# Mutations in a minibinder against NEDD8

The target was the ubiquitin-like protein NEDD8.

Target sequence: MLIKVKTLTGKEIEIDIEPTDKVERIKERVEEKEGIPPQQQRLIYSGKQMNDEKTAADYKIQGGSVLHLVLALRGGQIHQKPDRLLLNM

Starting binder: SKRRAIRRIRRYLRRLARVNPDAARRMAYMVERFDEDIVEMVLEDFLNARSIGDIIRVYKTYLVYWGIVNQ

In silico complex, binder last:
């Protein structure tokens, strides 16, 4: 089924997914088109942040659904320890 | 919890208010109305902010998001 991922700049990315696809797979499809690492991606549907381990069906996503993409401020948590100053704030 | 996250966010909104009181008020209004998941995202972004410029960027990000979803 075809869905849209909308960025805050207004760009809409069309991706083809199945109801059984996990959210992490959806983020991989976005990476293929936009070059954004999945670790920086936060996908929102119906005002809720989507969990990587759940499926499109779990969120009742259908053809023509619009997901919102918000990038994490620092992105990339690839093994890096959090900044201790920021964690203590 | 949403209440705990909002209490922590208010510390950043006080810093924002020093340079833009209207933005701080608007951000407070938005976080009261966001679902808990979005409030937690806002807090995560504020926790990663390293400057007042970053705090302003967090505000602008969610102001744009708010405008998109509340048409």
């Amino acid at each position: 089924m075809l869905i849209k991922v909308k960025t805050l700049t207004g760009k809409e990315i069309e991706i083809d997914i199945e109801p059984t696809d996990k959210v992490e797979r959806i983020k991989e499809r976005v990476e293929e088109k936009e070059g954004i690492p999945p670790q920086q991606q936060r996908l929102i549907y119906s005002g809720k942040q989507m969990n990587d381990e759940k499926t499109a069906a779990d969120y009742k996503i259908q053809g023509g659904s619009v997901l919102h993409l918000v990038l994490a401020l620092r992105g990339g948590q690839i093994h890096q320890k959090p900044d201790r100053l920021l964690l203590n704030m | 919890s949403k209440r705990r996250a909002i209490r922590r966010i208010r510390r950043y909104l006080r810093r924002l208010a020093r340079v833009n009181p209207d933005a701080a008020r608007r951000m407070a209004y938005m976080v009261e109305r966001f679902d808990e998941d979005i409030v937690e995202m806002v807090l995560e972004d504020f926790l990663n902010a390293r400057s007042i410029g970053d705090i302003i960027r967090v505000y602008k990000t969610y102001l744009v998001y708010w405008g998109i979803v509340n048409q």

Every structure and effect described here was computed, not measured, with variants judged by a score of the predicted interface.

## R50E/V64K

The first variant changed two binder residues: R50, on a loop near the like charge of NEDD8's R74, and V64, which lay in helix 4 against the target's L8. The pair was superior to the start by the score and became the working design. E50 formed a salt bridge with R74, while K64 still reached L8. Relief of charge repulsion may have contributed, but neither mutation was tested alone.

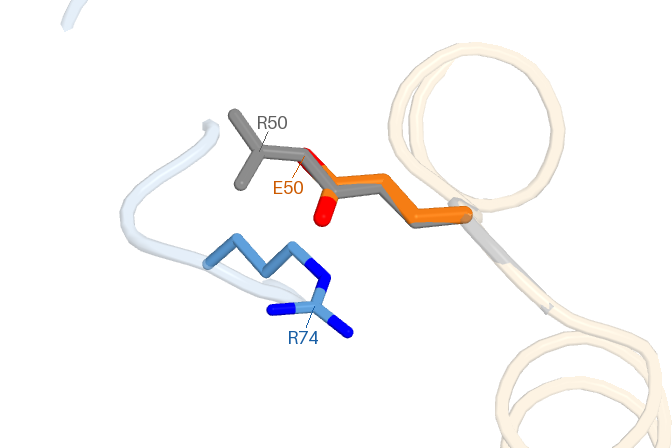
R50E beside target R74, with the old binder laid onto the new pose, the old side chain gray, the new one orange and the target's residues blue. Each close-up shows one of several predicted models, with close polar atoms joined by dashes; some don't hold up in repeat predictions, and the text doesn't count them.

## R57W

In helix 4, binder R57 rested against the target's L73. Tryptophan here proved superior by the score and was kept. W57 touched both A72 and L73 of NEDD8, and its broad ring probably suited this nonpolar stretch better than a charged side chain did. Elsewhere, binder D35 lost its contact and salt bridge with target K48.

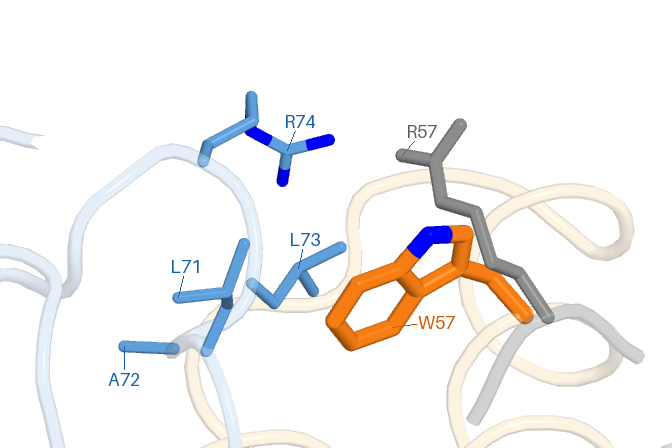
R57W with target residues L71, A72, L73 and R74.

## D35P

Proline replaced the binder's loop residue D35, which now touched only target G47. By the score this variant was superior, and P35 joined the working design. It met the same glycine, so the local contacts did not explain the gain. Proline may have stiffened the loop at little cost, since the aspartate's salt bridge had already gone.

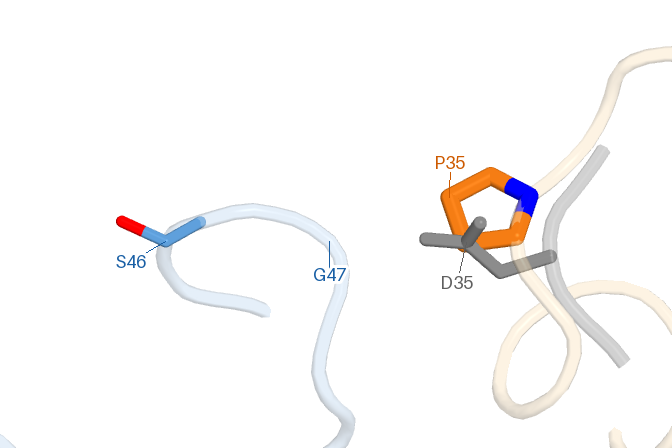
D35P next to target S46 and G47.

## Y65N

Binder Y65 extended from helix 4 across NEDD8's L8, I44, H68 and V70. With asparagine in its place, the variant was far inferior by the score and was set aside. The binder could not be placed with confidence, leaving no new contacts to interpret. A short polar amide presumably could not cover this largely hydrophobic patch.

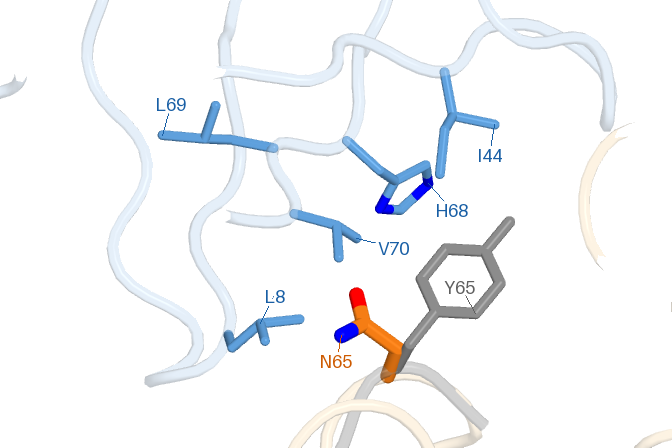
Y65N laid onto the working design's pose, with target L8, I44, H68, L69 and V70.

## M41W

From helix 3, binder M41 nestled among target R42, I44, Q49 and V70, and made a backbone hydrogen bond to R42. Tryptophan was far inferior by the score, so methionine stayed. W41 gained a hydrogen bond to Q49 but lost the V70 contact and the bond to R42, while binder Y65 came away from target L8. The rigid ring was probably a poor fit for a space that flexible methionine could follow.

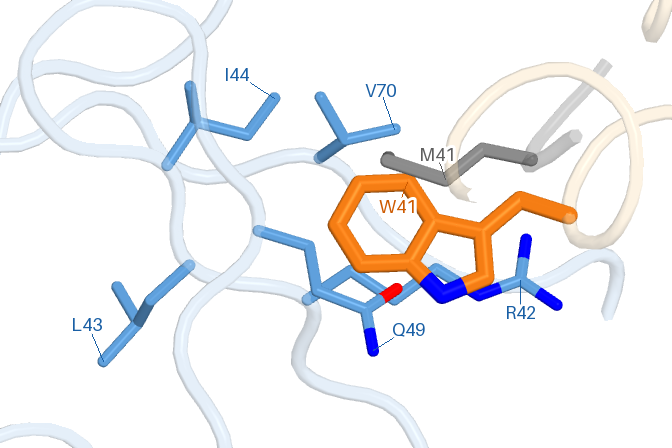
M41W among target R42, L43, I44, Q49 and V70.

## Y65V

Valine was tried in place of binder Y65, the ring spanning target L8, I44, H68 and V70. The result was far inferior to the working design by the score. V65 reached only V70, and other contacts rearranged, with binder P35 leaving target G47. Hydrophobic character without the tyrosine's reach was apparently insufficient.

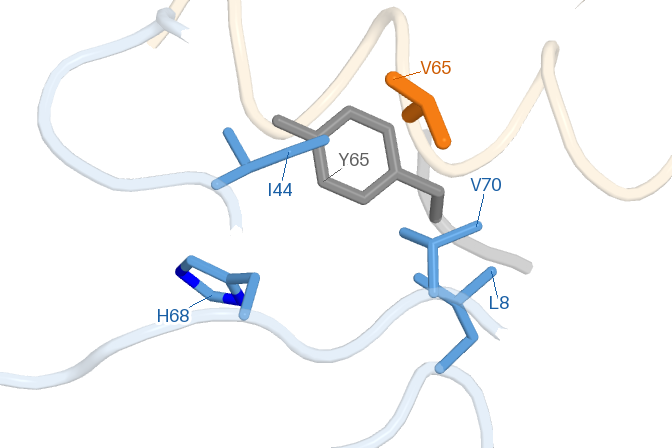
Y65V facing target L8, I44, H68 and V70.

## D45K

This mutation reversed the charge of binder D45 in helix 3, which formed a salt bridge with target R42, touched target L73 and hydrogen-bonded to its backbone. By the score, lysine was far inferior, and it was dropped. No reliable pose emerged. A positive side chain would be expected to repel R42 and could not accept the backbone hydrogen bond.

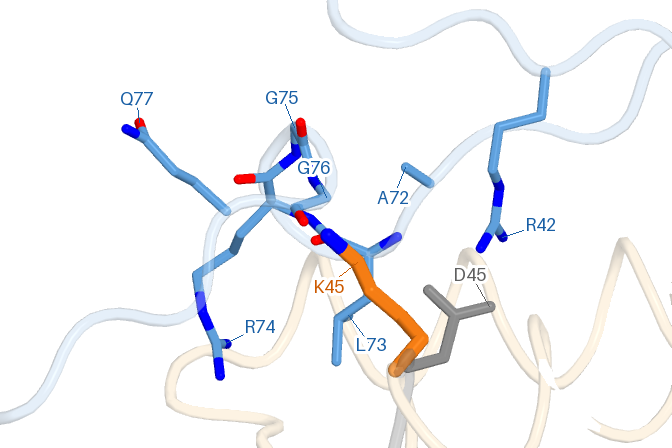
D45K laid onto the working design's pose, with target R42 and A72 through Q77.

## D54W

In the working design, D54 of helix 4 lay against NEDD8's L73 and paired with the charge of its R74. The tryptophan variant came out inferior by the score and was not retained. The pose shifted, with W54 touching target L73 and I78, and binder I56 and K60 reaching target M89. These additions apparently did not repay the loss of the salt bridge and of contacts with target A72 and V70.

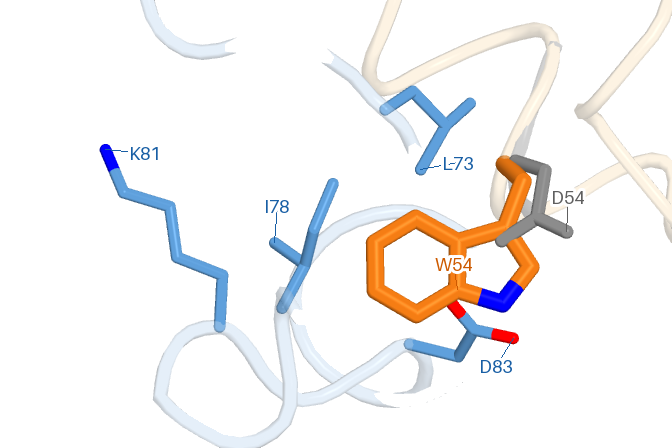
D54W with target L73, I78, K81 and D83, the old binder laid onto the new pose.

## D54Q/Y65L

Two residues of binder helix 4 changed together: D54, which met target L73 and R74, and Y65, which covered the patch around target I44. Far inferior by the score, this variant left the working design unchanged. Q54 kept L73 but lacked the salt bridge, and L65 held target L8, I44 and V70 but missed H68. The other mutations at 65 made leucine a plausible cause, although its share could not be separated.

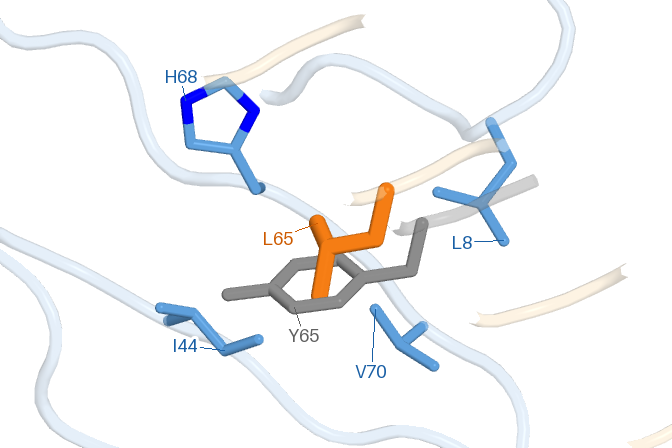
Y65L with target L8, I44, H68 and V70.

## L47E/E50R

Binder L47 in helix 3 had no persistent partner on NEDD8, while binder E50 by now lay against target R74 without a salt bridge. Mutating both left the score about level, and neither change was adopted. E47 also found no steady partner, and R50 touched R74 despite their like charges. Unless the two effects cancelled, charge at 50 mattered less than the first variant might have suggested.

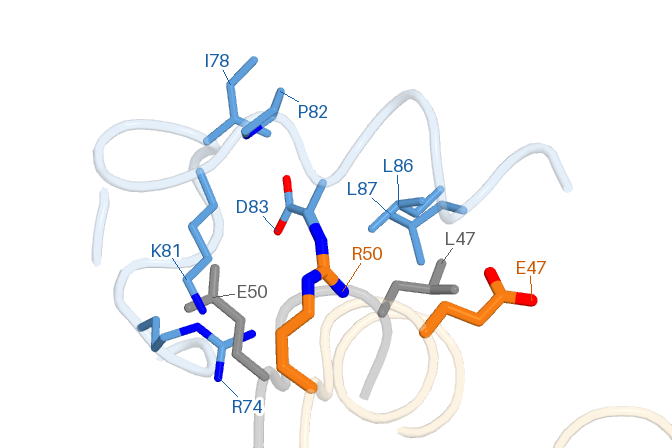
L47E/E50R with target residues including R74, I78, K81 and D83.

## M41Q/E50K

Glutamine replaced binder M41, which contacted target R42, I44, Q49 and V70, and lysine replaced binder E50 beside target R74. The combination was far inferior by the score and was discarded. Q41 retained R42 and Q49 but lost I44 and V70, and binder Y65 lost target L8. K50 sat against the like-charged R74, much as arginine had, so lost hydrophobic contact at 41 seemed the likelier cause.

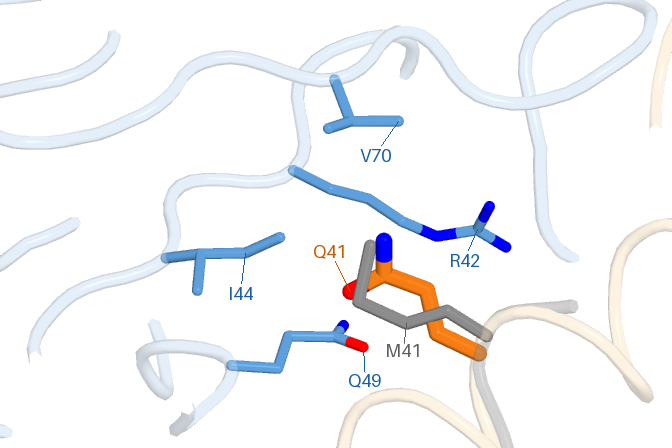
M41Q with target R42, I44, Q49 and V70.

## Y65W

A larger aromatic took the place of binder Y65 over target L8, I44, H68 and V70. It was inferior by the score, though less severely than the smaller replacements, and tyrosine remained. W65 preserved all of those contacts except H68. An aromatic face probably did part of the job, with tyrosine's shape fitting best.

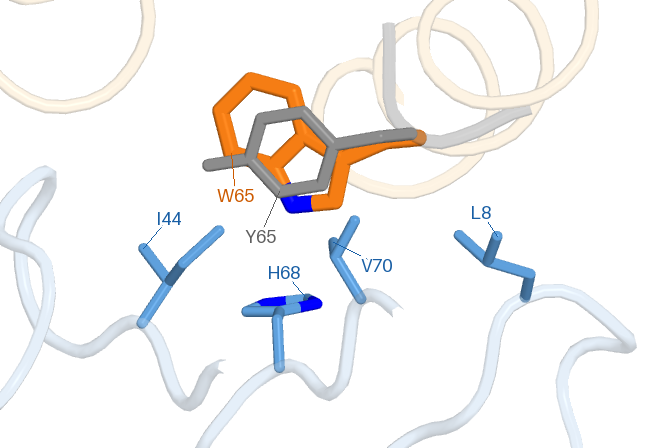
Y65W over target L8, I44, H68 and V70.

## E50V

Binder E50, the loop residue against target R74, was changed alone to valine. The score hardly moved, and the working design kept glutamate. V50 only grazed R74, suggesting that neither this contact nor the negative charge contributed much.

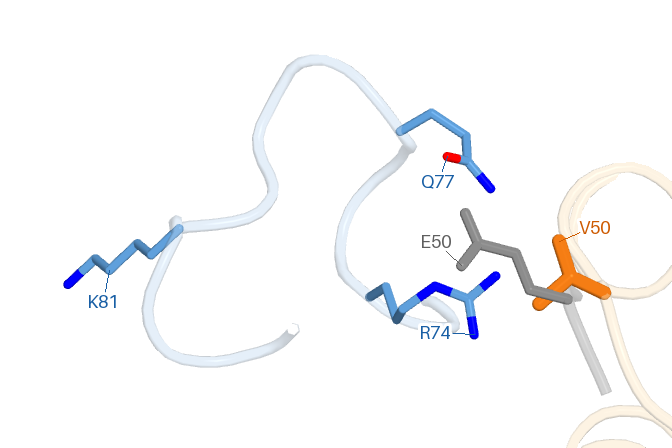
E50V near target R74, Q77 and K81.

## D54E

This mutation lengthened binder D54, the acid that touched target L73 and bridged to target R74. The variant was comparable by the score and was not carried forward. E54 maintained both interactions, so the site seemed to accommodate either acid, although binder M41 lost its backbone hydrogen bond to target R42.

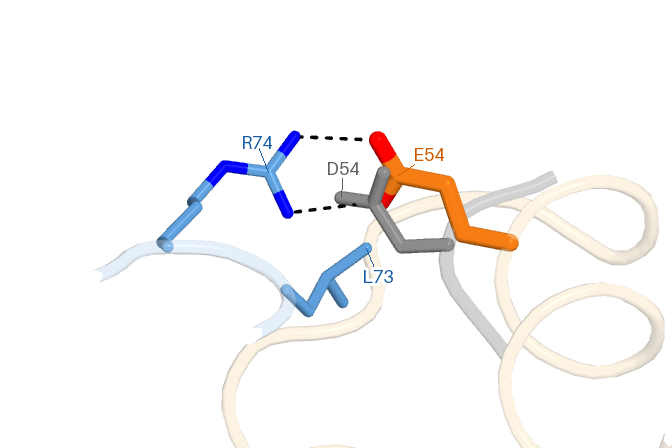
D54E beside target L73 and R74.

## N48I

Binder N48 in helix 3 made a backbone hydrogen bond with target R74. Isoleucine was neither clearly superior nor inferior by the score, and asparagine stayed. I48 leaned on target L73 instead, perhaps trading a polar interaction for a nonpolar one of similar worth. Binder M41's bond to target R42 was again absent.

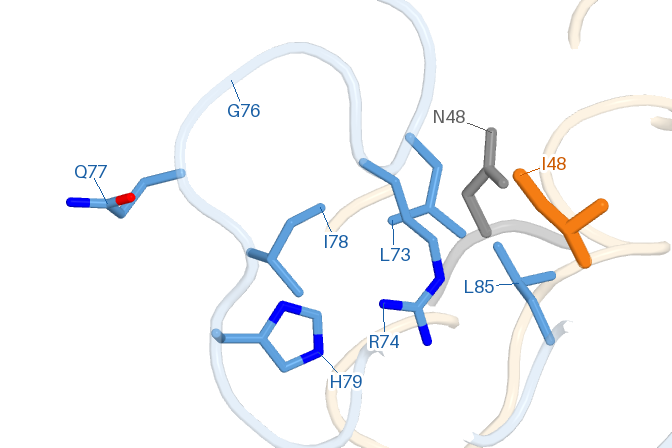
N48I with target residues including L73, R74, G76 and Q77.

## E44Q

Glutamine removed the charge of binder E44, which formed a salt bridge from helix 3 to target R42. By the score, the variant roughly matched the working design, which stood. Q44 made no lasting target contact, and binder M41's bond to R42 also disappeared. The bridge was probably dispensable because binder D45 still paired with the same arginine.

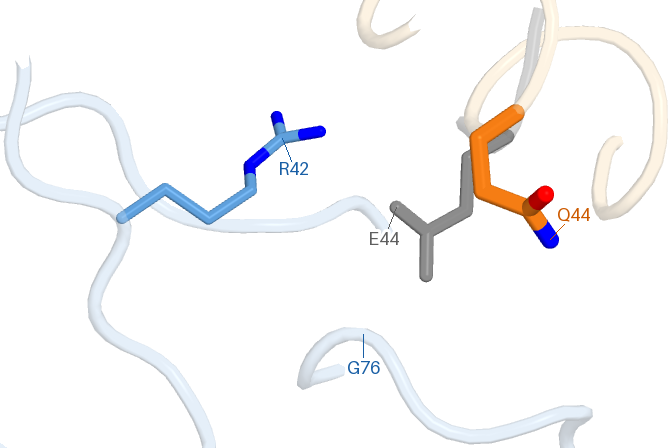
E44Q with target R42 and G76.

## D35P/R50E/R57W/V64K and what NEDD8 wants

The best design overall carried D35P/R50E/R57W/V64K and was far superior to the start by the score.

Final binder: SKRRAIRRIRRYLRRLARVNPDAARRMAYMVERFPEDIVEMVLEDFLNAESIGDIIWVYKTYLKYWGIVNQ

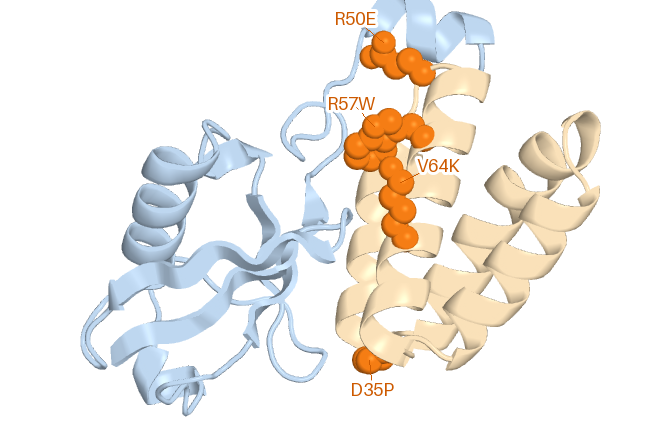
The final complex, with NEDD8 pale blue, the binder pale orange and side chains that differ from the start as orange spheres.

The predictions favored a binder that covered NEDD8's L8, I44, H68 and V70 patch with well-fitted side chains: flexible, hydrophobic methionine at 41 and tyrosine at 65. Beside that patch, they favored aspartate at binder 45 for target R42 and the L73 backbone, an acid at 54 for target R74, and tryptophan at 57 against target A72 and L73. Proline suited the binder loop at 35.

Binder positions 44, 48 and 50 tolerated the substitutions tested there without changes at 41. For predicted binding, the things to avoid were a positive charge at 45, a bulky ring at 41 or 54, probably a polar residue at 41, and any of the tested replacements for Y65, especially the small ones.